# Antibody variants against a Nitrospira DUF3253 protein

The target is a DUF3253 domain-containing protein from Nitrospira.

Target sequence: MVFPAIIVRVHHALEQLGTDCSMEELVTLCPELTWNQVFLAIDYLSRNGQIHVTLDGDRTYRVQAHHADTFSASSAVPAPL

Starting antibody Fv, with its heavy chain (HC) and light chain (LC) each numbered sequentially: VH: QVQLQESGPGLVKPSETLSLTCTVSGFSGGYHSDHWVRQAPGKGLEWLGVINPSGIPRYNTPFTSRLTISVDTSKNQFSLKLSSVTAADTAVYYCARMEDDIFQHWGQGTLVTVSS VL: EIVLTQSPDFQSVTPKEKVTITCRASQSVGSYLHWYQQKPDQSPKLLIKHATTLESGIPSRFSGSGSGTDFTLTINSLEAEDAATYYCQQSRKEPLTFGQGTKLEIK

Here is the predicted structure of the unmutated complex.
């Protein structure tokens, strides 16, 4: 699975959930993905403002999707090189 | 032609903090995560942890209380701090960049010895 | 934690022979199993990615096979320069883990 499809998959899982979750819970919701694929998708979505990341405790974080209409779909692809 | 280079002291006293920096030069063609891996003399490879471009780290379970990984994007650097070291922490320390779930790029490694 | 067990730990081999190294995962890793070569005093070097894909610049005598839990690295005609330690590594689940290594020496 290529990275743009991974981003869409993770974003969709968070939108379907409708509440926040931990990264561990999100990996469980995306059983076909590796934890690093989820980890990088969270990074991309957070930097693009499509999800909210909150620290929950010292070394734990939670993620939640924003409303779907905040960004153009073109922002889902990494910068070309 | 991404290049990684470890730097830091090669000798650390027991109970003190091991501190290393990895300087990244060149450009990756996609998304990546940056990792620390170590290898005790004559032993295998052990994953320590990772940091993403947003500065969010994850740590291997035995190290969660002692390990801090951080990034300085203005310097293209990421760092390792391992507190309360013992002789068991003597190892060659590698920084490595993971692309496409593989460690595509490795630093040359730096030996850190924990000794009185 | 997914444990990767390599076999053999050590093998002394004659040049031109076929060498087979196995890696067994304690849980399925799908195709997220990679092979690295490490020579003395060097960093690991990627050989095979995603179980079967040869990395660019790696000689075609190297190949990988398997999926799930059972994986094999094959060197089809050993060269003297292939004396090294070989590691499998899984990227399916945290923590990332490596096999214990297989050291190849030339007879």
């Amino acid at each position: 699975m290529v990275f743009p499809a991974i981003i869409v998959r993770v974003h969709h899982a968070l939108e379907q959930l409708g509440t926040d979750c931990s990264m561990e819970e999100l990996v469980t919701l995306c059983p076909e993905l590796t934890w690093n694929q989820v980890f990088l998708a969270i990074d991309y979505l957070s930097r693009n403002g499509q999800i909210h990341v909150t620290l929950d405790g010292d070394r734990t974080y939670r993620v939640q999707a924003h409303h779907a209409d905040t960004f153009s779909a073109s922002s889902a692809v990494p910068a070309p090189l | 032609q991404v290049q990684l280079q470890e730097s830091g002291p090669g000798l650390v006293k027991p109970s003190e903090t091991l501190s290393l920096t990895c300087t990244v030069s060149g450009f990756s063609g996609g998304y990546h995560s940056d990792h620390w891996v170590r290898q005790a003399p004559g032993k295998g490879l052990e994953w320590l942890g990772v940091i993403n471009p947003s500065g969010i780290p994850r740590y291997n379970t035995p190290f969660t209380s002692r390990l801090t990984i951080s990034v300085d994007t203005s310097k293209n650097q990421f760092s390792l701090k391992l507190s309360s070291v013992t002789a068991a922490d003597t190892a060659v320390y590698y920084c490595a960049r993971m692309e496409d779930d593989i460690f595509q790029h490795w630093g040359q490694g730096t030996l850190v010895t924990v000794s009185s | 934690e997914i444990v990767l067990t390599q076999s053999p730990d050590f093998q002394s081999v004659t040049p031109k022979e076929k060498v087979t190294i196995t890696c067994r995962a304690s849980q399925s890793v799908g195709s997220y199993l990679h092979w690295y070569q490490q020579k003395p005093d060097q960093s690991p070097k990627l050989l095979i990615k995603h179980a079967t894909t040869l990395e660019s610049g790696i000689p075609s005598r190297f190949s990988g096979s398997g999926s799930g839990t059972d994986f094999t690295l094959t060197i089809n005609s050993l060269e003297a320069e292939d004396a090294a330690t070989y590691y499998c590594q899984q990227s399916r689940k945290e923590p990332l883990t490596f096999g214990q290594g297989t050291k190849l020496e030339i007879k």

All structures and binding changes here come from computer predictions rather than measurements.

## Trial 1: HC Y59R

Does the HC Y59R variant hold on to the target more tightly?

Prediction: Seemingly not; its grip stays similar.

HC Y59, in CDR-H2, rests against target R59 and hydrogen-bonds to it. Arginine, which shares that partner's charge, finds no lasting contact. Other contacts shift too, and a new bond from HC R58 to the target R59 backbone may compensate. The starting design remains the running best.

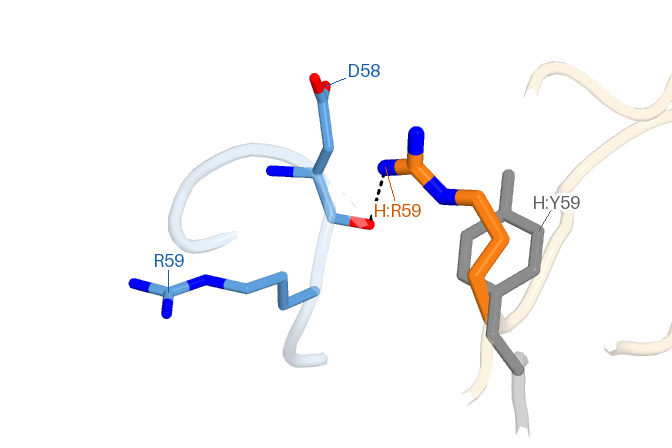
HC Y59R near target D58 and R59, with the old side chain gray, the new one orange and target residues blue. These views use one predicted model apiece and draw its polar contacts as dashes; some don't hold up in repeat predictions, and the text doesn't count them.

## Trial 2: HC P57A

What is the expected binding outcome of HC P57A?

Prediction: Probably improved binding.

The proline has no stable contact with the target, and alanine only grazes target Y61, so direct contacts explain little. Removing proline's ring may let the CDR-H2 backbone settle more comfortably. The replacement is carried forward.

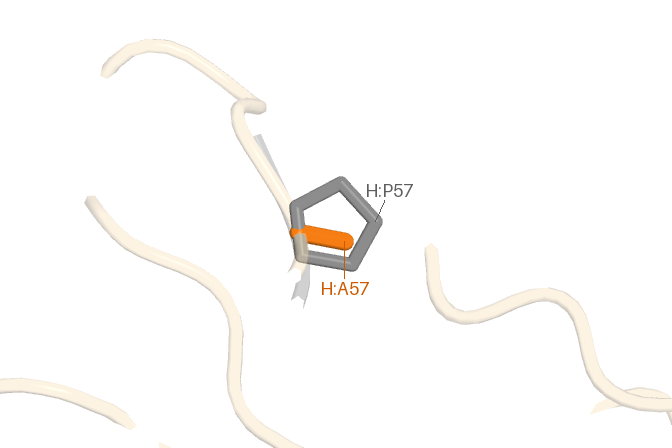
HC P57A, with no target residue near enough to be drawn.

## Trial 3: HC D101T

Better, worse or tie: which describes HC D101T?

Prediction: Worse, by a wide margin.

HC D101, in CDR-H3, sits against target T34 and hydrogen-bonds to it. Threonine is neutral and branches close to the backbone, so it may be unable to copy that arrangement. The variant has no reliably modelled position on the target and is dropped.

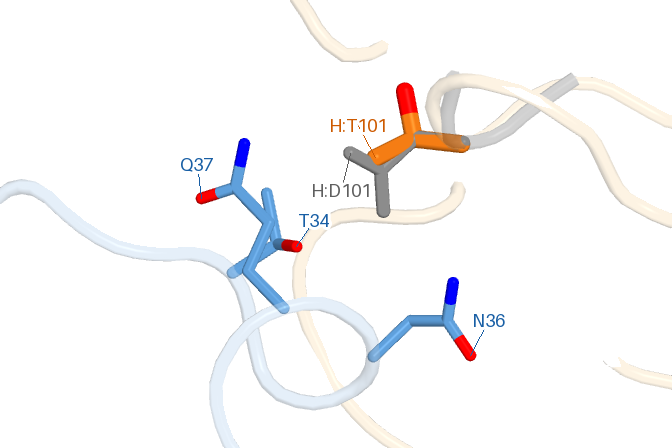
HC D101T laid onto the earlier design's pose, beside target T34, N36 and Q37.

## Trial 4: LC S91R

Would LC S91R help or hurt the interaction with the target?

Prediction: Hurt, and badly.

LC S91, in CDR-L3, lightly brushes target T34 and W35. A long, positively charged arginine may be hard to accommodate there, although the modelled complex is too uncertain to confirm this. Serine stays.

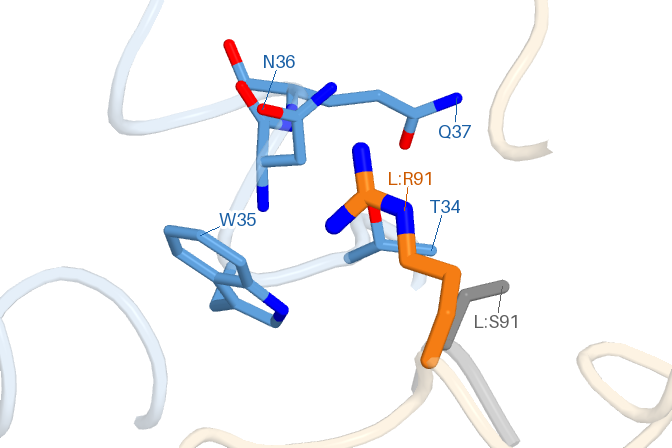
LC S91R overlaid on the earlier pose, with target T34, W35, N36 and Q37.

## Trial 5: HC S54V, I56V and D101L

Would HC S54V, I56V and D101L leave the antibody binding any differently from the running best?

Prediction: Yes, far more weakly.

In the running best, HC S54 hydrogen-bonds to target D43, HC I56 lies against target F39 and Y61, and HC D101 bonds to target T34. The replacements remove two polar side chains and shorten a hydrophobic one. No dependable complex emerges, the blame cannot be divided, and none is kept.

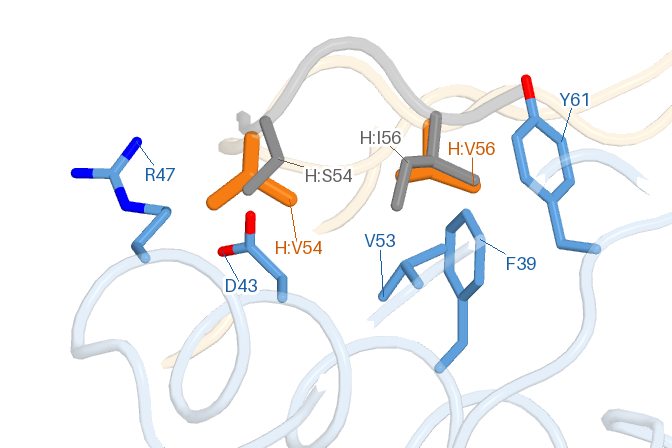
HC S54V and I56V overlaid on the earlier pose, near target F39, D43 and Y61.

## Trial 6: HC M98D and LC R92Y

Is the antibody a worse binder than the running best after HC M98D and LC R92Y?

Prediction: No, it binds about the same.

HC 98 trades packing against target N36 for a hydrogen bond to it. LC R92 bonds to the backbone of target P31 and L33; tyrosine keeps the first bond, leans on target T34 and pairs backbones with target W35. The exchanges appear to balance, and the running best stands.

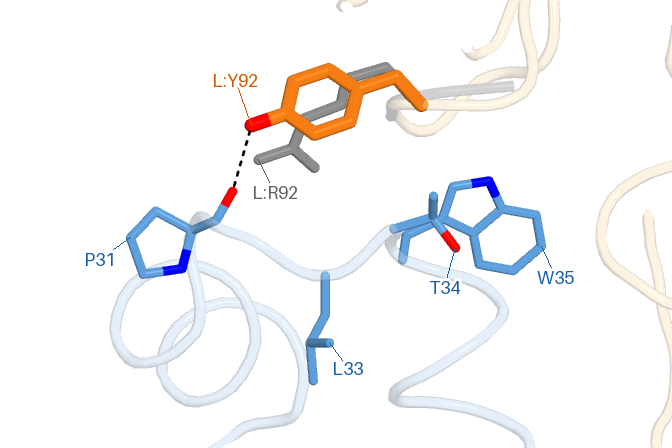
LC R92Y beside target P31, L33, T34 and W35.

## Trial 7: HC V50F, HC S54Y and LC Y32Q

Does the variant with HC V50F, HC S54Y and LC Y32Q hold the target more tightly?

Prediction: Seemingly not; its grip loosens sharply.

Large rings replace HC V50, which nestles against target W35 and F39, and HC S54, the partner of target D43. CDR-L1 also loses the tyrosine resting on target T34. Crowding is plausible, but without a trustworthy modelled arrangement the cause stays open. All three are discarded.

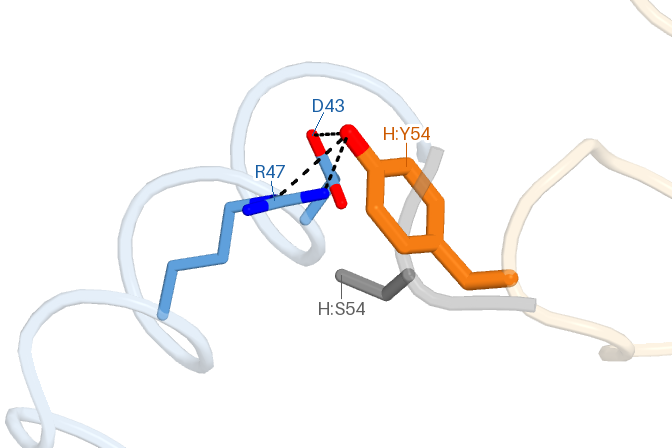
HC S54Y with target D43 and R47.

## Trial 8: LC K93F

What binding outcome is expected from LC K93F?

Prediction: Probably unchanged binding.

Lysine and phenylalanine both merely skim target W35. This CDR-L3 position seems too peripheral for the swap from charge to ring to matter, and lysine stays.

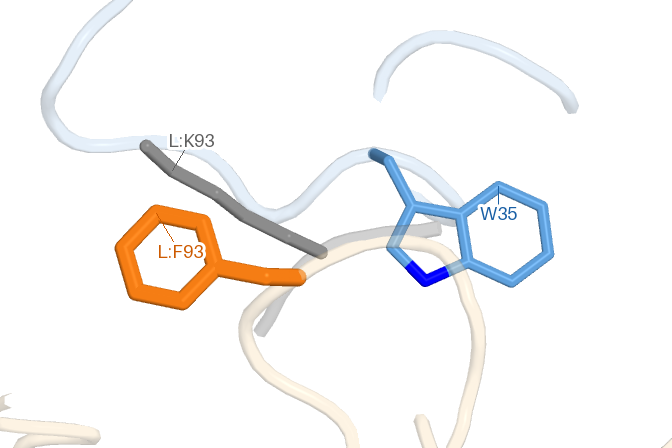
LC K93F next to target W35.

## Trial 9: HC S54F

Is HC S54F better, worse or a tie?

Prediction: Worse.

Serine bonds to target D43 through both its backbone and its hydroxyl. Phenylalanine keeps the backbone bond and adds packing against target D43, S46 and V53. That extra surface apparently cannot make up for losing a hydroxyl beside a carboxylate, so serine is retained.

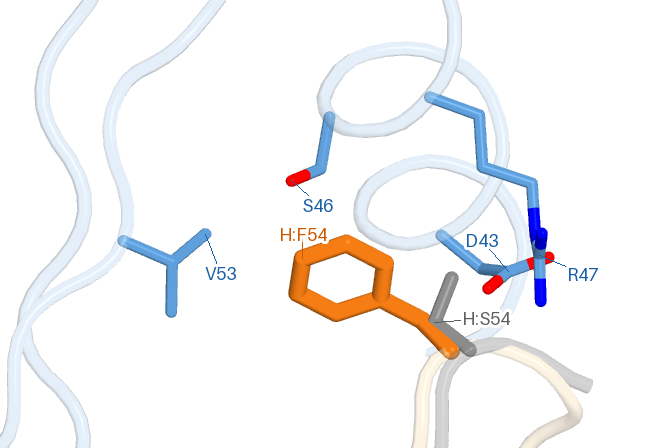
HC S54F among target D43, S46, R47 and V53.

## Trial 10: HC V50Y

Would HC V50Y help or hurt the interaction?

Prediction: Hurt.

Valine, at the start of CDR-H2, touches both target W35 and F39. Tyrosine is larger yet reaches only the latter, suggesting that a compact hydrophobic side chain fits these rings better. Valine stays.

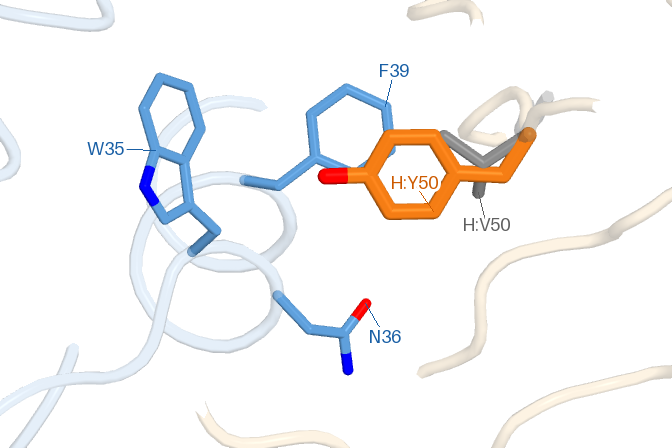
HC V50Y with target W35, N36 and F39.

## Trial 11: HC Y59N, HC D101N and LC S91G

Would HC Y59N, HC D101N and LC S91G make the antibody bind differently from the running best?

Prediction: Yes, much more weakly.

The original residues meet target R59, T34 and, lightly, W35, while the variant cannot be placed with confidence. Even the similarly shaped asparagine may be a poor substitute for charged HC D101, but this trial does not isolate it. The set is rejected.

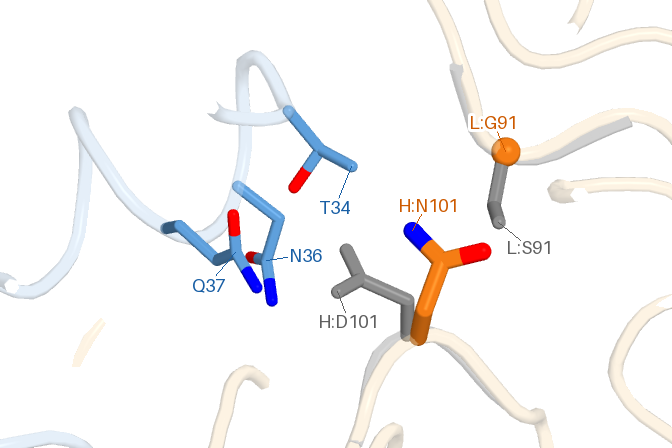
HC D101N and LC S91G overlaid on the earlier pose, near target T34, N36 and Q37.

## Trial 12: HC I51M, HC Y59Q and LC K93Y

Do HC I51M, HC Y59Q and LC K93Y make a worse binder than the running best?

Prediction: No, it binds about the same.

HC 51 loses a faint touch on target F39, and HC 59 loosens its contact with target R59, while LC Y93 reaches target V27. Hydrogen bonds around target D43 also rearrange. Gains seem to offset losses, and nothing is carried forward.

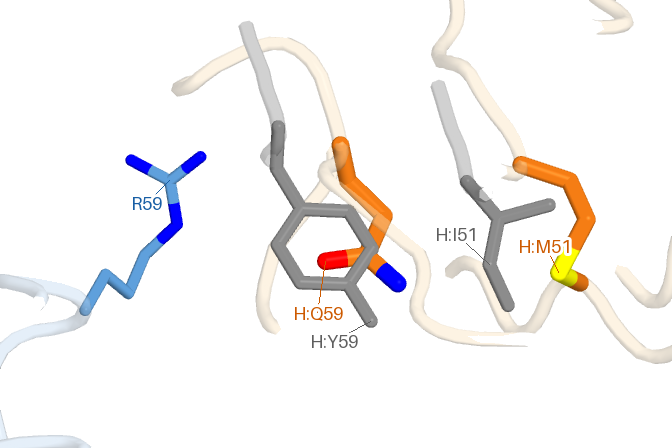
HC Y59Q and I51M with target R59.

## Trial 13: LC R92V

Does the LC R92V variant hold on more tightly?

Prediction: Seemingly yes.

Arginine's bonds to target P31 and L33 give way to two backbone-to-backbone hydrogen bonds, LC V92 with target W35 and LC S91 with target N36. Tyrosine made the first of these in trial 6 without a net gain, so the benefit may lie in how valine seats the whole loop. This becomes the running best.

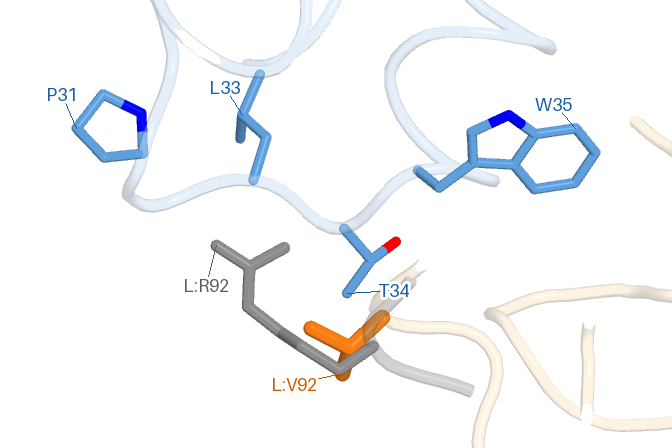
LC R92V beside target P31, L33, T34 and W35.

## Trial 14: HC R58A, HC Y59F and LC Y32F

What is the expected outcome of HC R58A, HC Y59F and LC Y32F?

Prediction: Probably unchanged binding.

The phenylalanines preserve the tyrosines' packing against target R59 and T34. HC A58 still touches target W35 but gives up contact with target F39 and a salt bridge to target E24. That acid also ceases to sit near LC E94, and reduced repulsion may offset the loss. The running best is unchanged.

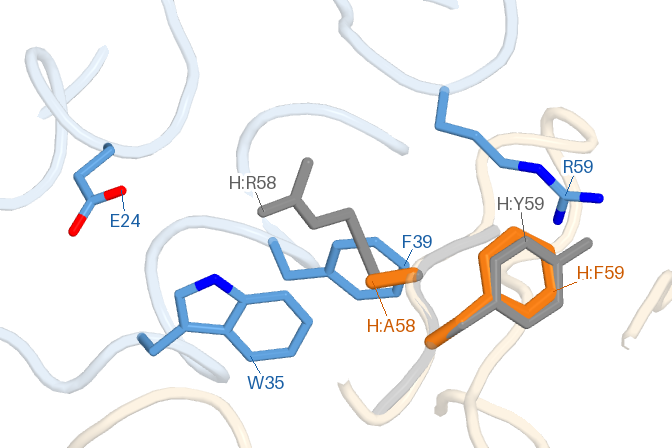
HC R58A and Y59F with target E24, W35, F39 and R59.

## Trial 15: HC N52F and P53E

Better, worse or tie: where does HC N52F with P53E land?

Prediction: Better.

HC F52 keeps asparagine's contacts with target F39 and D43 and extends to target L40. HC P53 simply rested against target D43 and R47, whereas glutamate makes a backbone hydrogen bond to the first and a salt bridge to the second. Hydrophobic coverage, charge pairing or both could be responsible. The pair is carried forward.

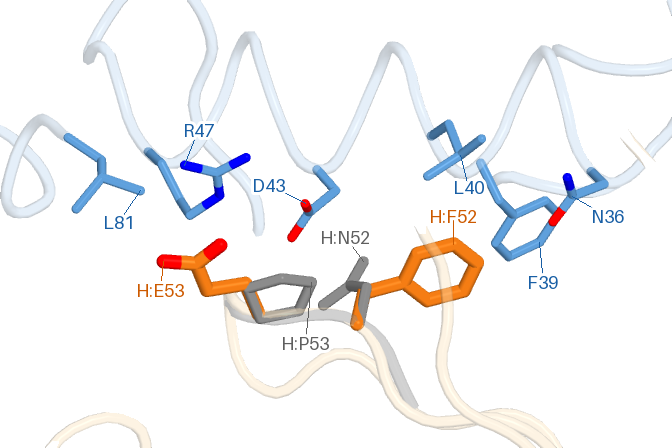
HC N52F and P53E near target F39, L40, D43 and R47.

## Trial 16: LC S91Q, V92R and E94F

Would LC S91Q, V92R and E94F help or hurt?

Prediction: Help.

LC Q91 turns a light touch on target W35 into packing and a backbone hydrogen bond. LC F94 loses glutamate's hydrogen bond to that tryptophan but lies against both it and target F39. LC R92 exchanges valine's backbone pairing for its former bonds to target P31 and L33. Better coverage of the aromatic patch may explain the gain, though no single replacement can be credited. All three join the running best.

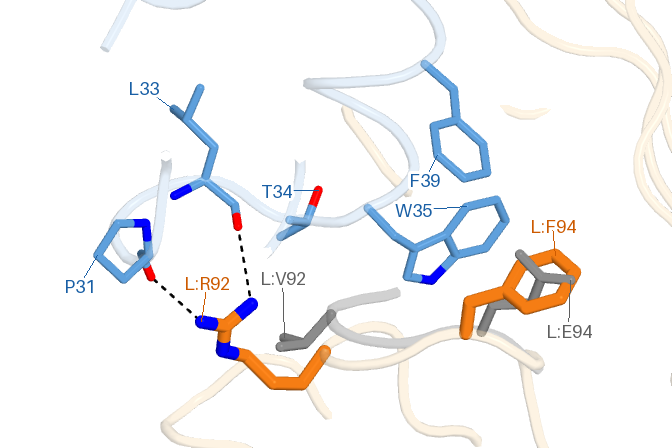
LC V92R and E94F with target P31, L33, W35 and F39.

## Trial 17: HC I56G and LC F94W

Would HC I56G and LC F94W leave the antibody binding any differently from the running best?

Prediction: Yes, more weakly.

LC W94 meets the same two target rings as phenylalanine. Glycine removes the packing of HC I56 against target M23 and Y61, and CDR-H2 loses backbone bonds to target D43 and Y61 while gaining others to target L81. The contacts point toward the glycine, but it is not tested alone. Neither is kept.

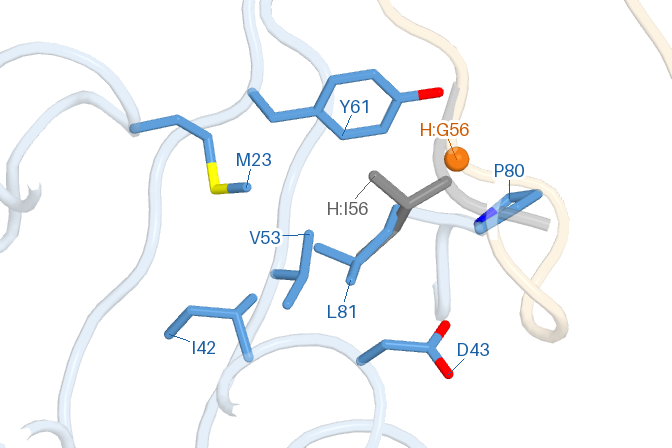
HC I56G near target M23, D43, Y61 and L81.

## The overall best: HC N52F, P53E and P57A with LC S91Q and E94F

The design from trial 16 is predicted to bind far better than the start, with a confidently modelled interface.

Final sequence: VH: QVQLQESGPGLVKPSETLSLTCTVSGFSGGYHSDHWVRQAPGKGLEWLGVIFESGIARYNTPFTSRLTISVDTSKNQFSLKLSSVTAADTAVYYCARMEDDIFQHWGQGTLVTVSS VL: EIVLTQSPDFQSVTPKEKVTITCRASQSVGSYLHWYQQKPDQSPKLLIKHATTLESGIPSRFSGSGSGTDFTLTINSLEAEDAATYYCQQQRKFPLTFGQGTKLEIK

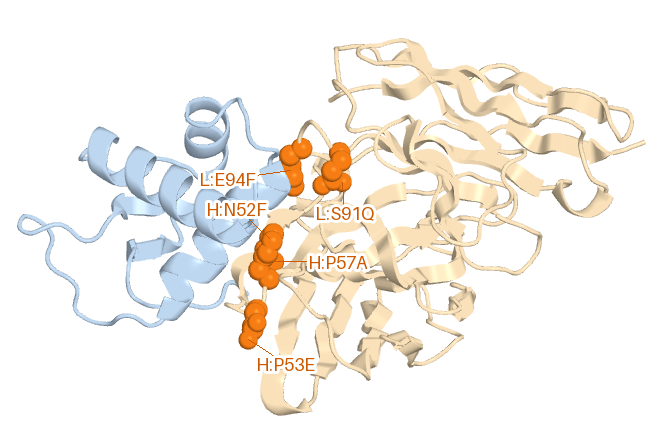
The final complex, with the target pale blue, the binder pale orange and side chains that differ from the start as orange spheres.

## What this target wants from a binder

The predictions favor hydrophobic cover over target W35, F39 and L40, supplied by a compact valine at HC 50 and phenylalanines at HC 52 and LC 94, with LC Q91 packing alongside. HC I56 extends that cover to target M23 and Y61, and alanine is preferred to proline at HC 57.

They also favor well-matched polar partners: aspartate at HC 101 for target T34, serine at HC 54 for target D43, and glutamate at HC 53 for target R47. The support for HC F52, HC E53, LC Q91 and LC F94 comes only from combined replacements. HC 59 and LC 93 appear tolerant, and both valine and arginine at LC 92 occur in favored designs.

The models argue against large rings at HC 50 or 54, arginine at LC 91 and, less certainly, glycine at HC 56. Every variant that gives up HC D101 is predicted to bind far more weakly.